A minibinder against ribosomal protein eL30

The starting design is a helical minibinder of 90 residues that rests three of its helices against large ribosomal subunit protein eL30 from Methanomicrobia.

Target sequence: MTKAKRVEYADVNRELQKVISDGKVVLGARETKKALRRRDAKLVIHASNCPQSLKYEIKELCEEAGVPIHEYHANSIELGLACGKPYSVASLCVLDTGGTDILRVLASSKVSGSGSDER

Starting binder: SSLSDAELDALVAKLMRFAPALREVYEDNMREHGPAFEALLFAGDDPDPEEDLPSRRLMRELAREALRRLRARGDVDAEEVYREIFGDDQ

The two are predicted to dock like this:
Amino acid sequence: MTKAKRVEYADVNRELQKVISDGKVVLGARETKKALRRRDAKLVIHASNCPQSLKYEIKELCEEAGVPIHEYHANSIELGLACGKPYSVASLCVLDTGGTDILRVLASSKVSGSGSDER
Amino acid sequence: SSLSDAELDALVAKLMRFAPALREVYEDNMREHGPAFEALLFAGDDPDPEEDLPSRRLMRELAREALRRLRARGDVDAEEVYREIFGDDQ
Repeated sequence: MTKAKRVEYADVNRELQKVISDGKVVLGARETKKALRRRDAKLVIHASNCPQSLKYEIKELCEEAGVPIHEYHANSIELGLACGKPYSVASLCVLDTGGTDILRVLASSKVSGSGSDER
Repeated sequence: SSLSDAELDALVAKLMRFAPALREVYEDNMREHGPAFEALLFAGDDPDPEEDLPSRRLMRELAREALRRLRARGDVDAEEVYREIFGDDQ
């Protein structure tokens, strides 16, 4: 049987829009890397089609900075749309969550065994 | 003519409902063009984006094709959005 996946993509999108509005977010790989090097980053999100070399580079910076990284469920076109932007977003970085639940919502969406982990 | 920022924002809100069609167009472009398409897709990752970002222009072209496909299938919402954003396309 196909394992039931707790997919809360609408929740992820909604919370992402809240953090863009109420928090502080930088879009794009260059700004994401700058934030990581400055130790300003709280969270990194990259699109499912983010180029492999960029994913590897950002992953190393996140490990050095102790910053969690999340892979968005869709491609960079859809991530851009979720951020309210009419352009492709391969990577983005949250600098201030603005009191939103983005970290909790993303942690919940990462759980692949959602049926057994749910209450 | 190019879209104003406000027009592009309105496009974004409307395009999210057509994400499956956009995904199909994306997949076709990756299949047919591969690295060349990918290069254009990620060209807009500069820290000081200009109004005429390659990725923004590419998104507009992908949206046009996605809506065109839906119009051909008789989707009246897609036809209305297409006319609103791109005008009459001959």

The binder's first helix lays Val12, Leu15 and Met16 against target Leu81 and pairs Arg23 with target Glu78. Binder residues Tyr26, Leu41, Met59 and Leu62, drawn from all three helices, gather around target Ile77. Every structure and outcome here reflects a computed view of the interface, not a laboratory measurement. Each round makes one swap in the baseline, the best design so far.

The first variant carries Phe42Trp, and its predicted affinity about matches the baseline. In the second helix, either ring contacts target Asn49, Pro51, Ser76 and Ala90. The site seems to have room for the larger aromatic, but offers it no new partner.

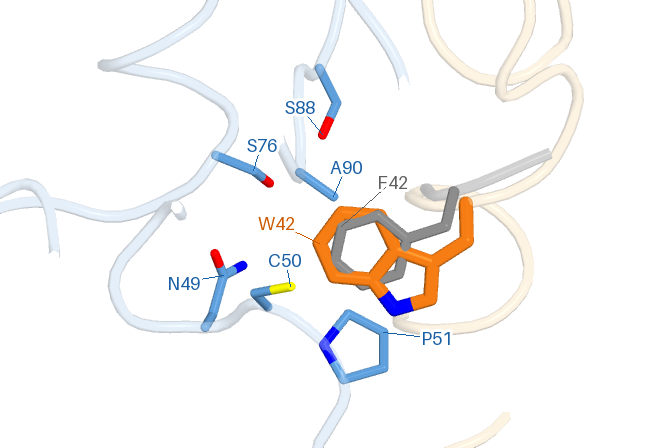
Phe42Trp, with the old side chain in gray, the new one in orange, and target residues including Asn49, Pro51, Ser76 and Ala90 in blue. The close-ups each come from a single predicted structure, whose polar contacts are dashed; the text goes by what most predictions agree on, which may be fewer bonds.

The binder carrying Asp45Ile is predicted to bind about as well as the baseline. This second-helix aspartate hydrogen-bonds to the backbone of target Ala29, whereas isoleucine leans on target Pro51 and Leu54. Binder Asp46 gains a hydrogen bond to the backbone of target Arg30, so gains may offset losses.

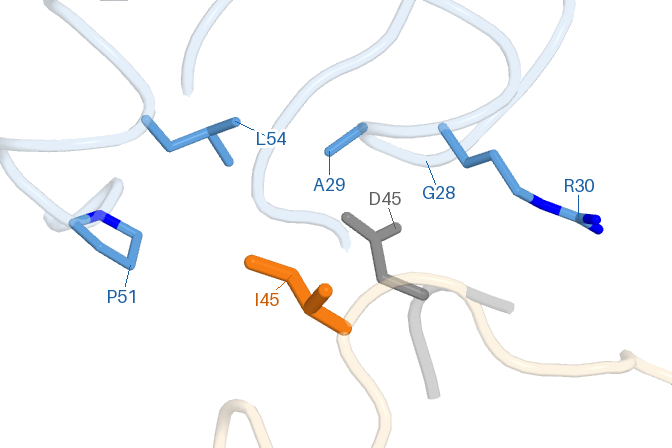
Asp45Ile beside target Ala29, Arg30, Pro51 and Leu54.

Here Leu62Asp is examined, and predicted binding is greatly diminished. Leucine reaches from the third helix to target Ile77; with aspartate, the binder cannot be placed reliably. The likely cause is the cost of burying a charge against a hydrophobic side chain.

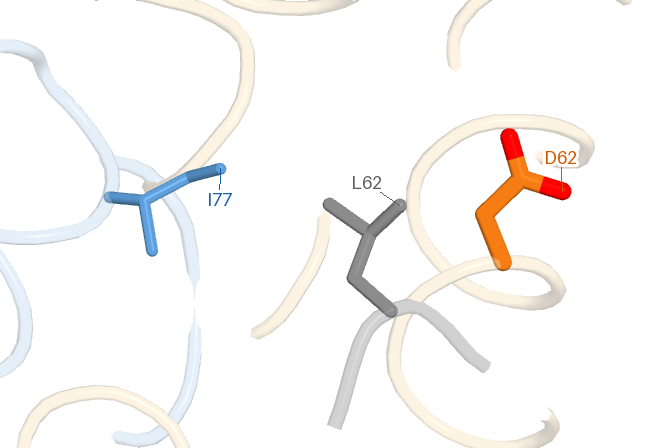
Leu62Asp, overlaid on the earlier pose, beside target Ile77.

With Leu8Met, predicted binding holds steady. The binder shifts, and this first-helix position leaves target Pro86 for target Arg14. Binder Asp9 gains a salt bridge to that arginine while binder Met16 loses its packing, apparently an even trade.

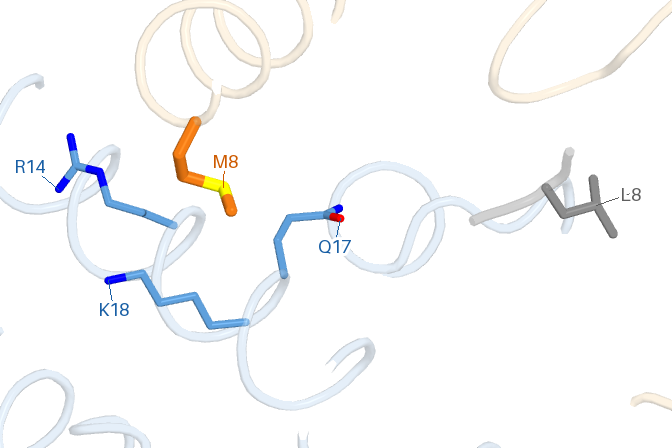
Leu8Met near target Arg14, Gln17 and Lys18, with the old binder overlaid on the new pose.

If you make Arg23Leu, predicted binding goes down. Arginine forms a salt bridge with target Glu78, whereas leucine only grazes target Asn75, and the binder shifts. Leaving the glutamate without this positive partner probably accounts for the loss.

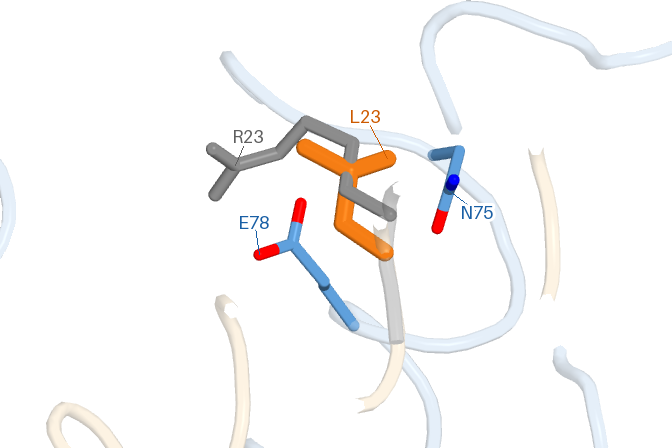
Arg23Leu beside target Asn75 and Glu78.

The Arg56Tyr variant has a predicted affinity close to the baseline. Either side chain lies against target Tyr87 from the third helix. The pose moves, with the first helix gaining contacts at target Arg14 and Lys18 and losing some at target Leu81 and Ala82, for no evident net benefit.

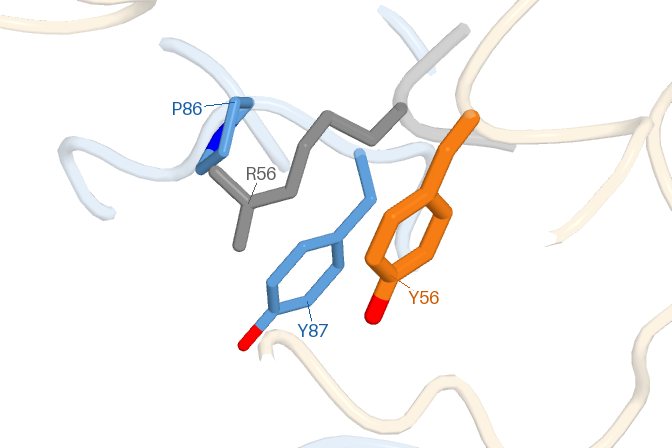
Arg56Tyr beside target Pro86 and Tyr87.

The binder carrying Pro47Glu is predicted to outperform the baseline, and it becomes the new baseline. The loop proline touches target Arg30 and Glu31, while glutamate, in a shifted pose, has no lasting partner. The contacts do not explain the gain. A freer loop or longer-range attraction to target Arg30 might contribute.

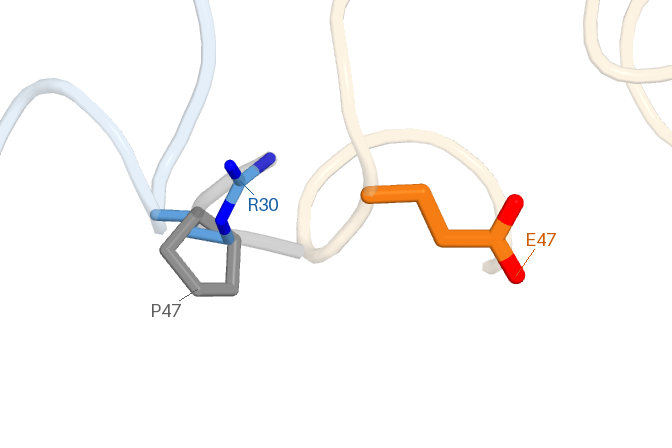
Pro47Glu near target Arg30, with the old binder overlaid on the new pose.

This round examines Glu47Met, which diminishes predicted binding. Methionine brushes target Arg30, where glutamate has no steady contact, and binder Asp45 loses touch with target Gly28. Since glutamate beats both proline and methionine, its charge may matter more than the removal of proline. Glu47 stays.

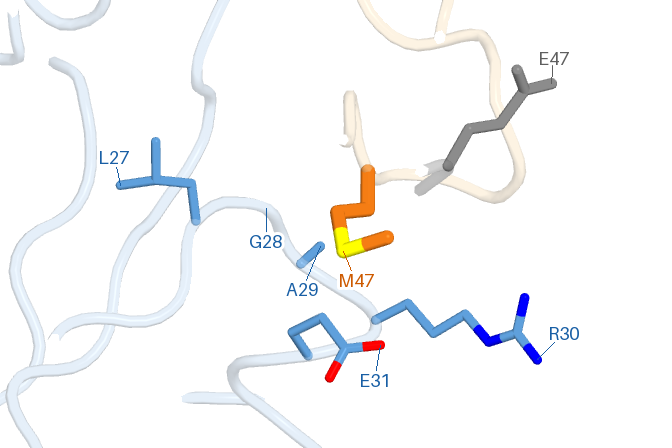
Glu47Met near target Leu27 through Glu31, with the old binder overlaid on the new pose.

With Leu22Glu, predicted binding weakens sharply. This first-helix leucine covers both Ile77 and Leu81 of the target, and the glutamate variant has no dependable bound arrangement. As at binder position 62, the hydrophobic patch seems to reject a carboxylate.

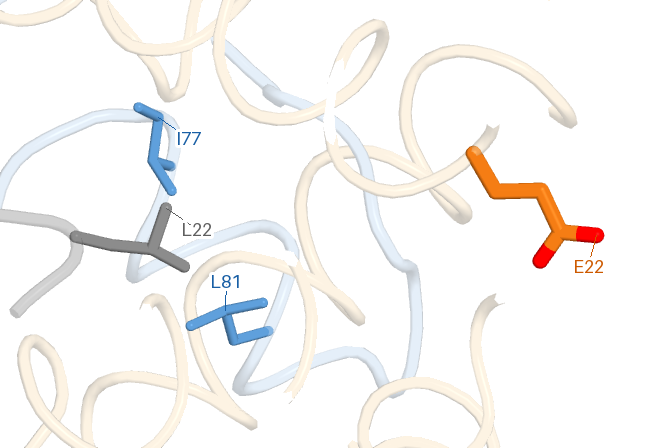
Leu22Glu, overlaid on the earlier pose, beside target Ile77 and Leu81.

If you make Leu11Tyr, predicted binding stays put. Leucine has no regular partner on the target, while tyrosine extends from the first helix to target Gln17 and hydrogen-bonds to the backbone of target Leu81. Added contacts do not always make a better design, and the swap is set aside.

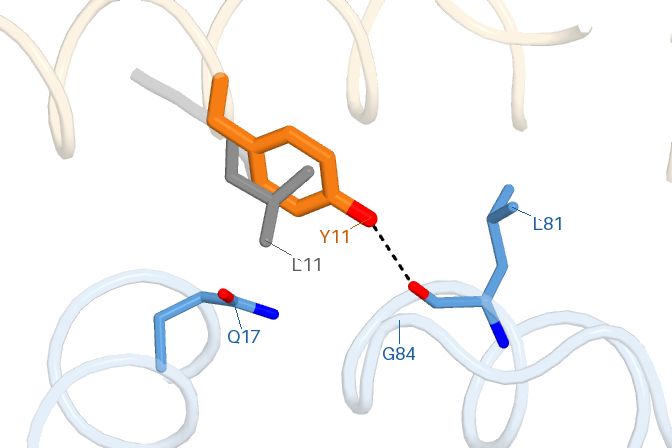
Leu11Tyr near target Gln17, Leu81 and Gly84, with the old binder overlaid on the new pose.

For the Arg56Glu variant, computed affinity is level with the baseline. The side chain moves its contact from target Tyr87 to Pro86, and binder Asp46 gains a salt bridge with target Lys33. Positive, aromatic and negative residues all fare alike here, suggesting a permissive position.

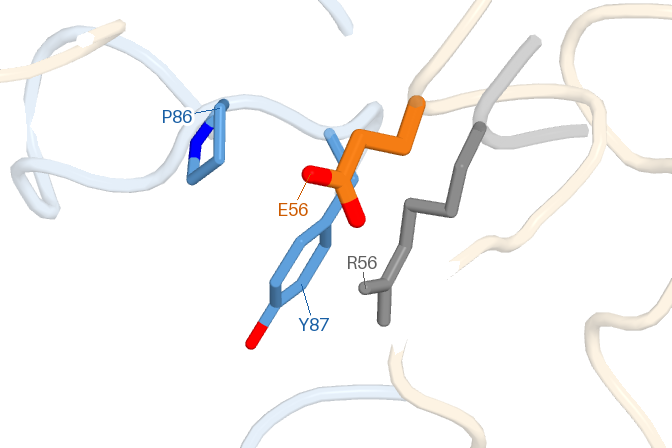
Arg56Glu beside target Pro86 and Tyr87.

The binder carrying Val12Met is predicted to underperform the baseline. Valine now only skims target Leu81 and Gly84, whereas methionine presses on target Asn13 and Gln17. The longer side chain may seat the first helix less comfortably, though the contacts give no clear cause.

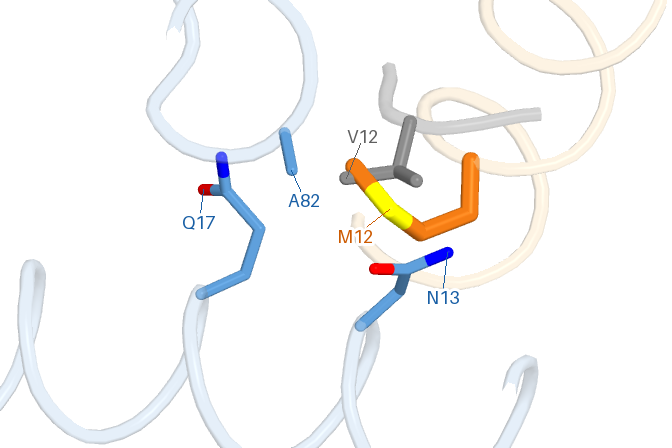
Val12Met near target Asn13, Gln17 and Ala82, with the old binder overlaid on the new pose.

Here the swap is Leu15Thr, and predicted binding is essentially unaffected. Threonine keeps leucine's contact with target Leu81, and binder Asp5 gains a salt bridge with target Arg14. A large hydrophobic side chain appears unnecessary at this position.

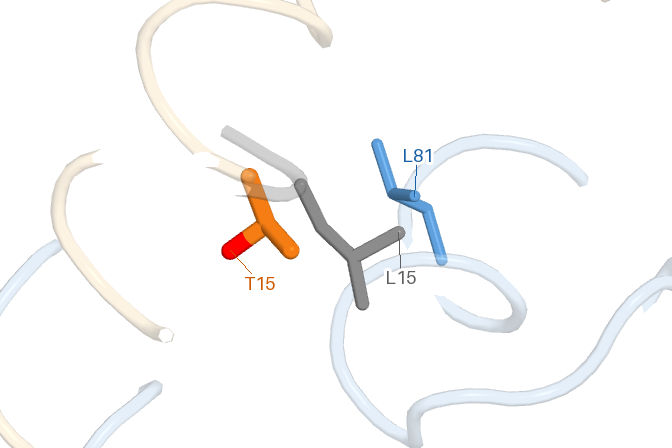
Leu15Thr beside target Leu81, with the old binder overlaid on the new pose.

With Arg23Thr, modelled binding weakens. Threonine hydrogen-bonds to target Asn75 and Glu78, but the salt bridge to that glutamate is gone. Both a nonpolar and a polar replacement fall short, which points to arginine's charge and reach as the useful features.

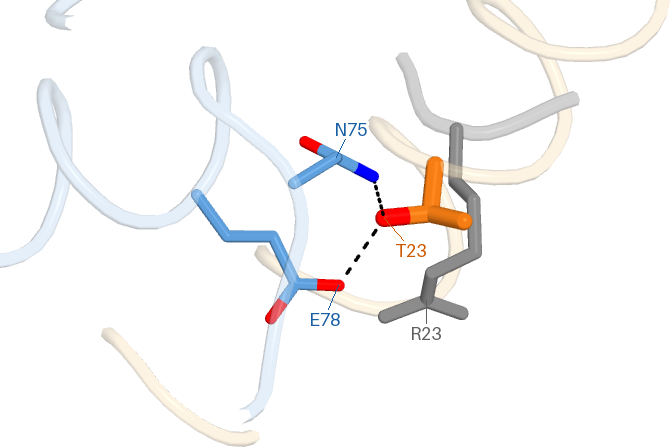
Arg23Thr beside target Asn75 and Glu78.

If you make Met16Ser, expected binding stays about the same. Methionine rests on target Leu81, and the short serine lets that contact go. Elsewhere binder Ile85 meets target Pro86, so the loss is perhaps minor or compensated.

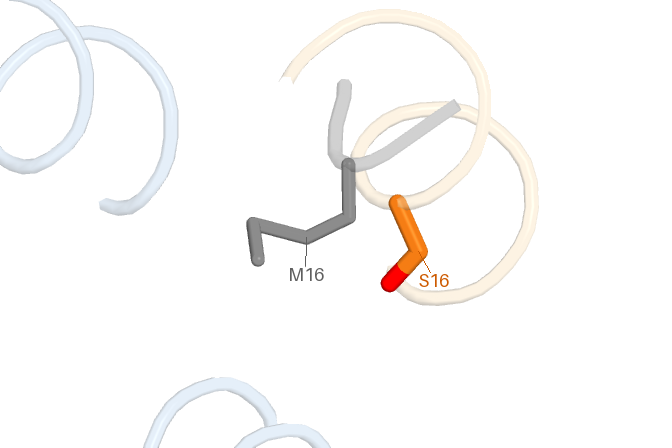
Met16Ser, with the old binder overlaid on the new pose and no target residue near enough to draw.

The Leu15Arg variant has increased predicted affinity and becomes the baseline, with Glu47 retained. Arginine preserves the contact with target Leu81, adds target Gly84, and hydrogen-bonds to target Gln17 and the backbone of target Ala82. Its hydrocarbon stem plausibly stands in for leucine, while its positive tip suits the exposed carbonyls at the end of a target helix. Binder Asp5 also gains a salt bridge with target Lys18.

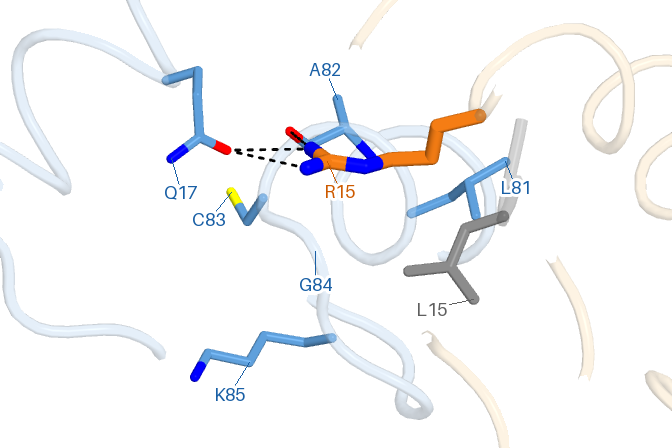
Leu15Arg beside target Gln17, Leu81, Ala82 and Gly84.

The binder carrying Met59Phe is predicted to match the baseline. From the third helix, the ring keeps methionine's contacts with target Ile77 and Tyr87 and adds target Pro86 and Ser88. The first helix rearranges its contacts and loses the salt bridge to target Lys18, which may cancel any benefit.

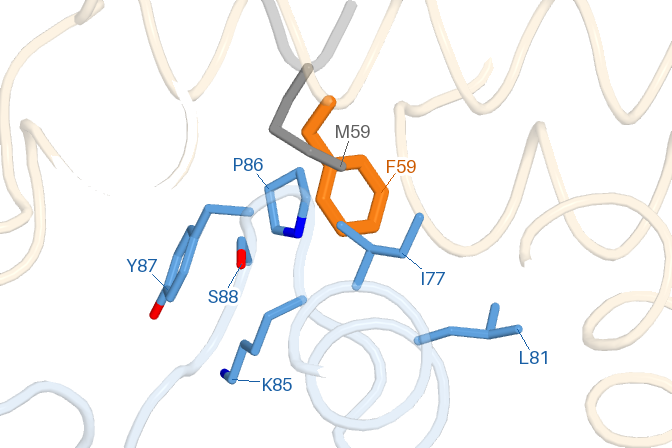
Met59Phe among target Ile77, Pro86, Tyr87 and Ser88.

This round examines Asp46Asn, which leaves predicted binding about unchanged. At the end of the second helix, both residues lightly touch target Ala29 and Arg30, and asparagine also grazes target Lys33. The charge at this position seems to matter little.

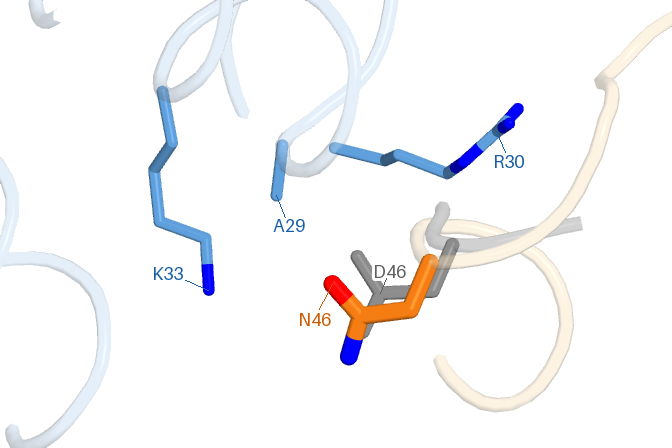
Asp46Asn near target Ala29, Arg30 and Lys33.

With Gln90Ser, computed binding holds steady. The binder's terminal residue makes no persistent contact with the target in either form, so there is presumably little to gain or lose.

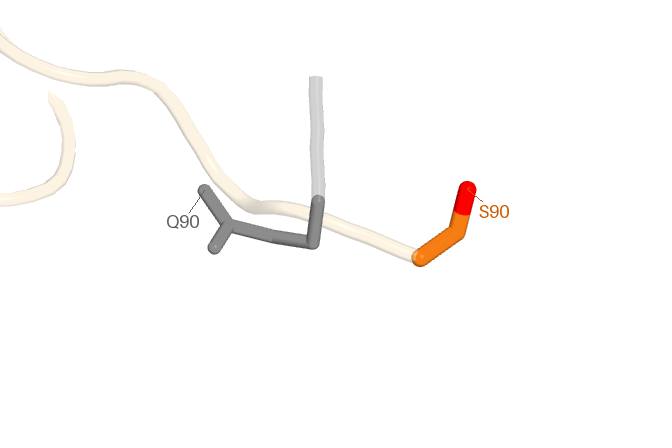
Gln90Ser, with no target residue near enough to draw.

The best design overall is Leu15Arg/Pro47Glu, which is predicted to bind far better than the start and has a confidently modelled interface.

Final binder: SSLSDAELDALVAKRMRFAPALREVYEDNMREHGPAFEALLFAGDDEDPEEDLPSRRLMRELAREALRRLRARGDVDAEEVYREIFGDDQ

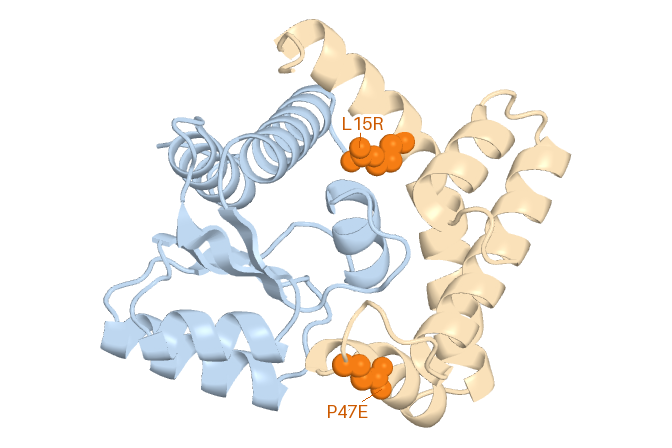
The final complex, with the target in pale blue, the binder in pale orange, and the Leu15Arg/Pro47Glu side chains as orange spheres.

The predictions favor a binder that covers target Ile77 and Leu81 with hydrophobic side chains. Keep binder Leu22 and Leu62 nonpolar, since an acid at either gives the largest predicted losses. Beside them, binder Tyr26 and Leu41 also meet target Ile77, though neither is varied. Binder position 42 accepts phenylalanine or tryptophan, and position 59 methionine or phenylalanine.

Around that patch, the predictions favor well-placed charges on the binder: Arg23 to pair with target Glu78, Arg15 to reach target Gln17 and the Ala82 backbone, and Glu47 in the loop near target Arg30. Avoid trading Arg23 or Glu47 for the neutral residues tried, and prefer valine to methionine at binder position 12. Binder positions 8, 11, 16, 45, 46, 56 and 90 tolerate the swaps made there, but none of those improves predicted binding, even when it adds contacts.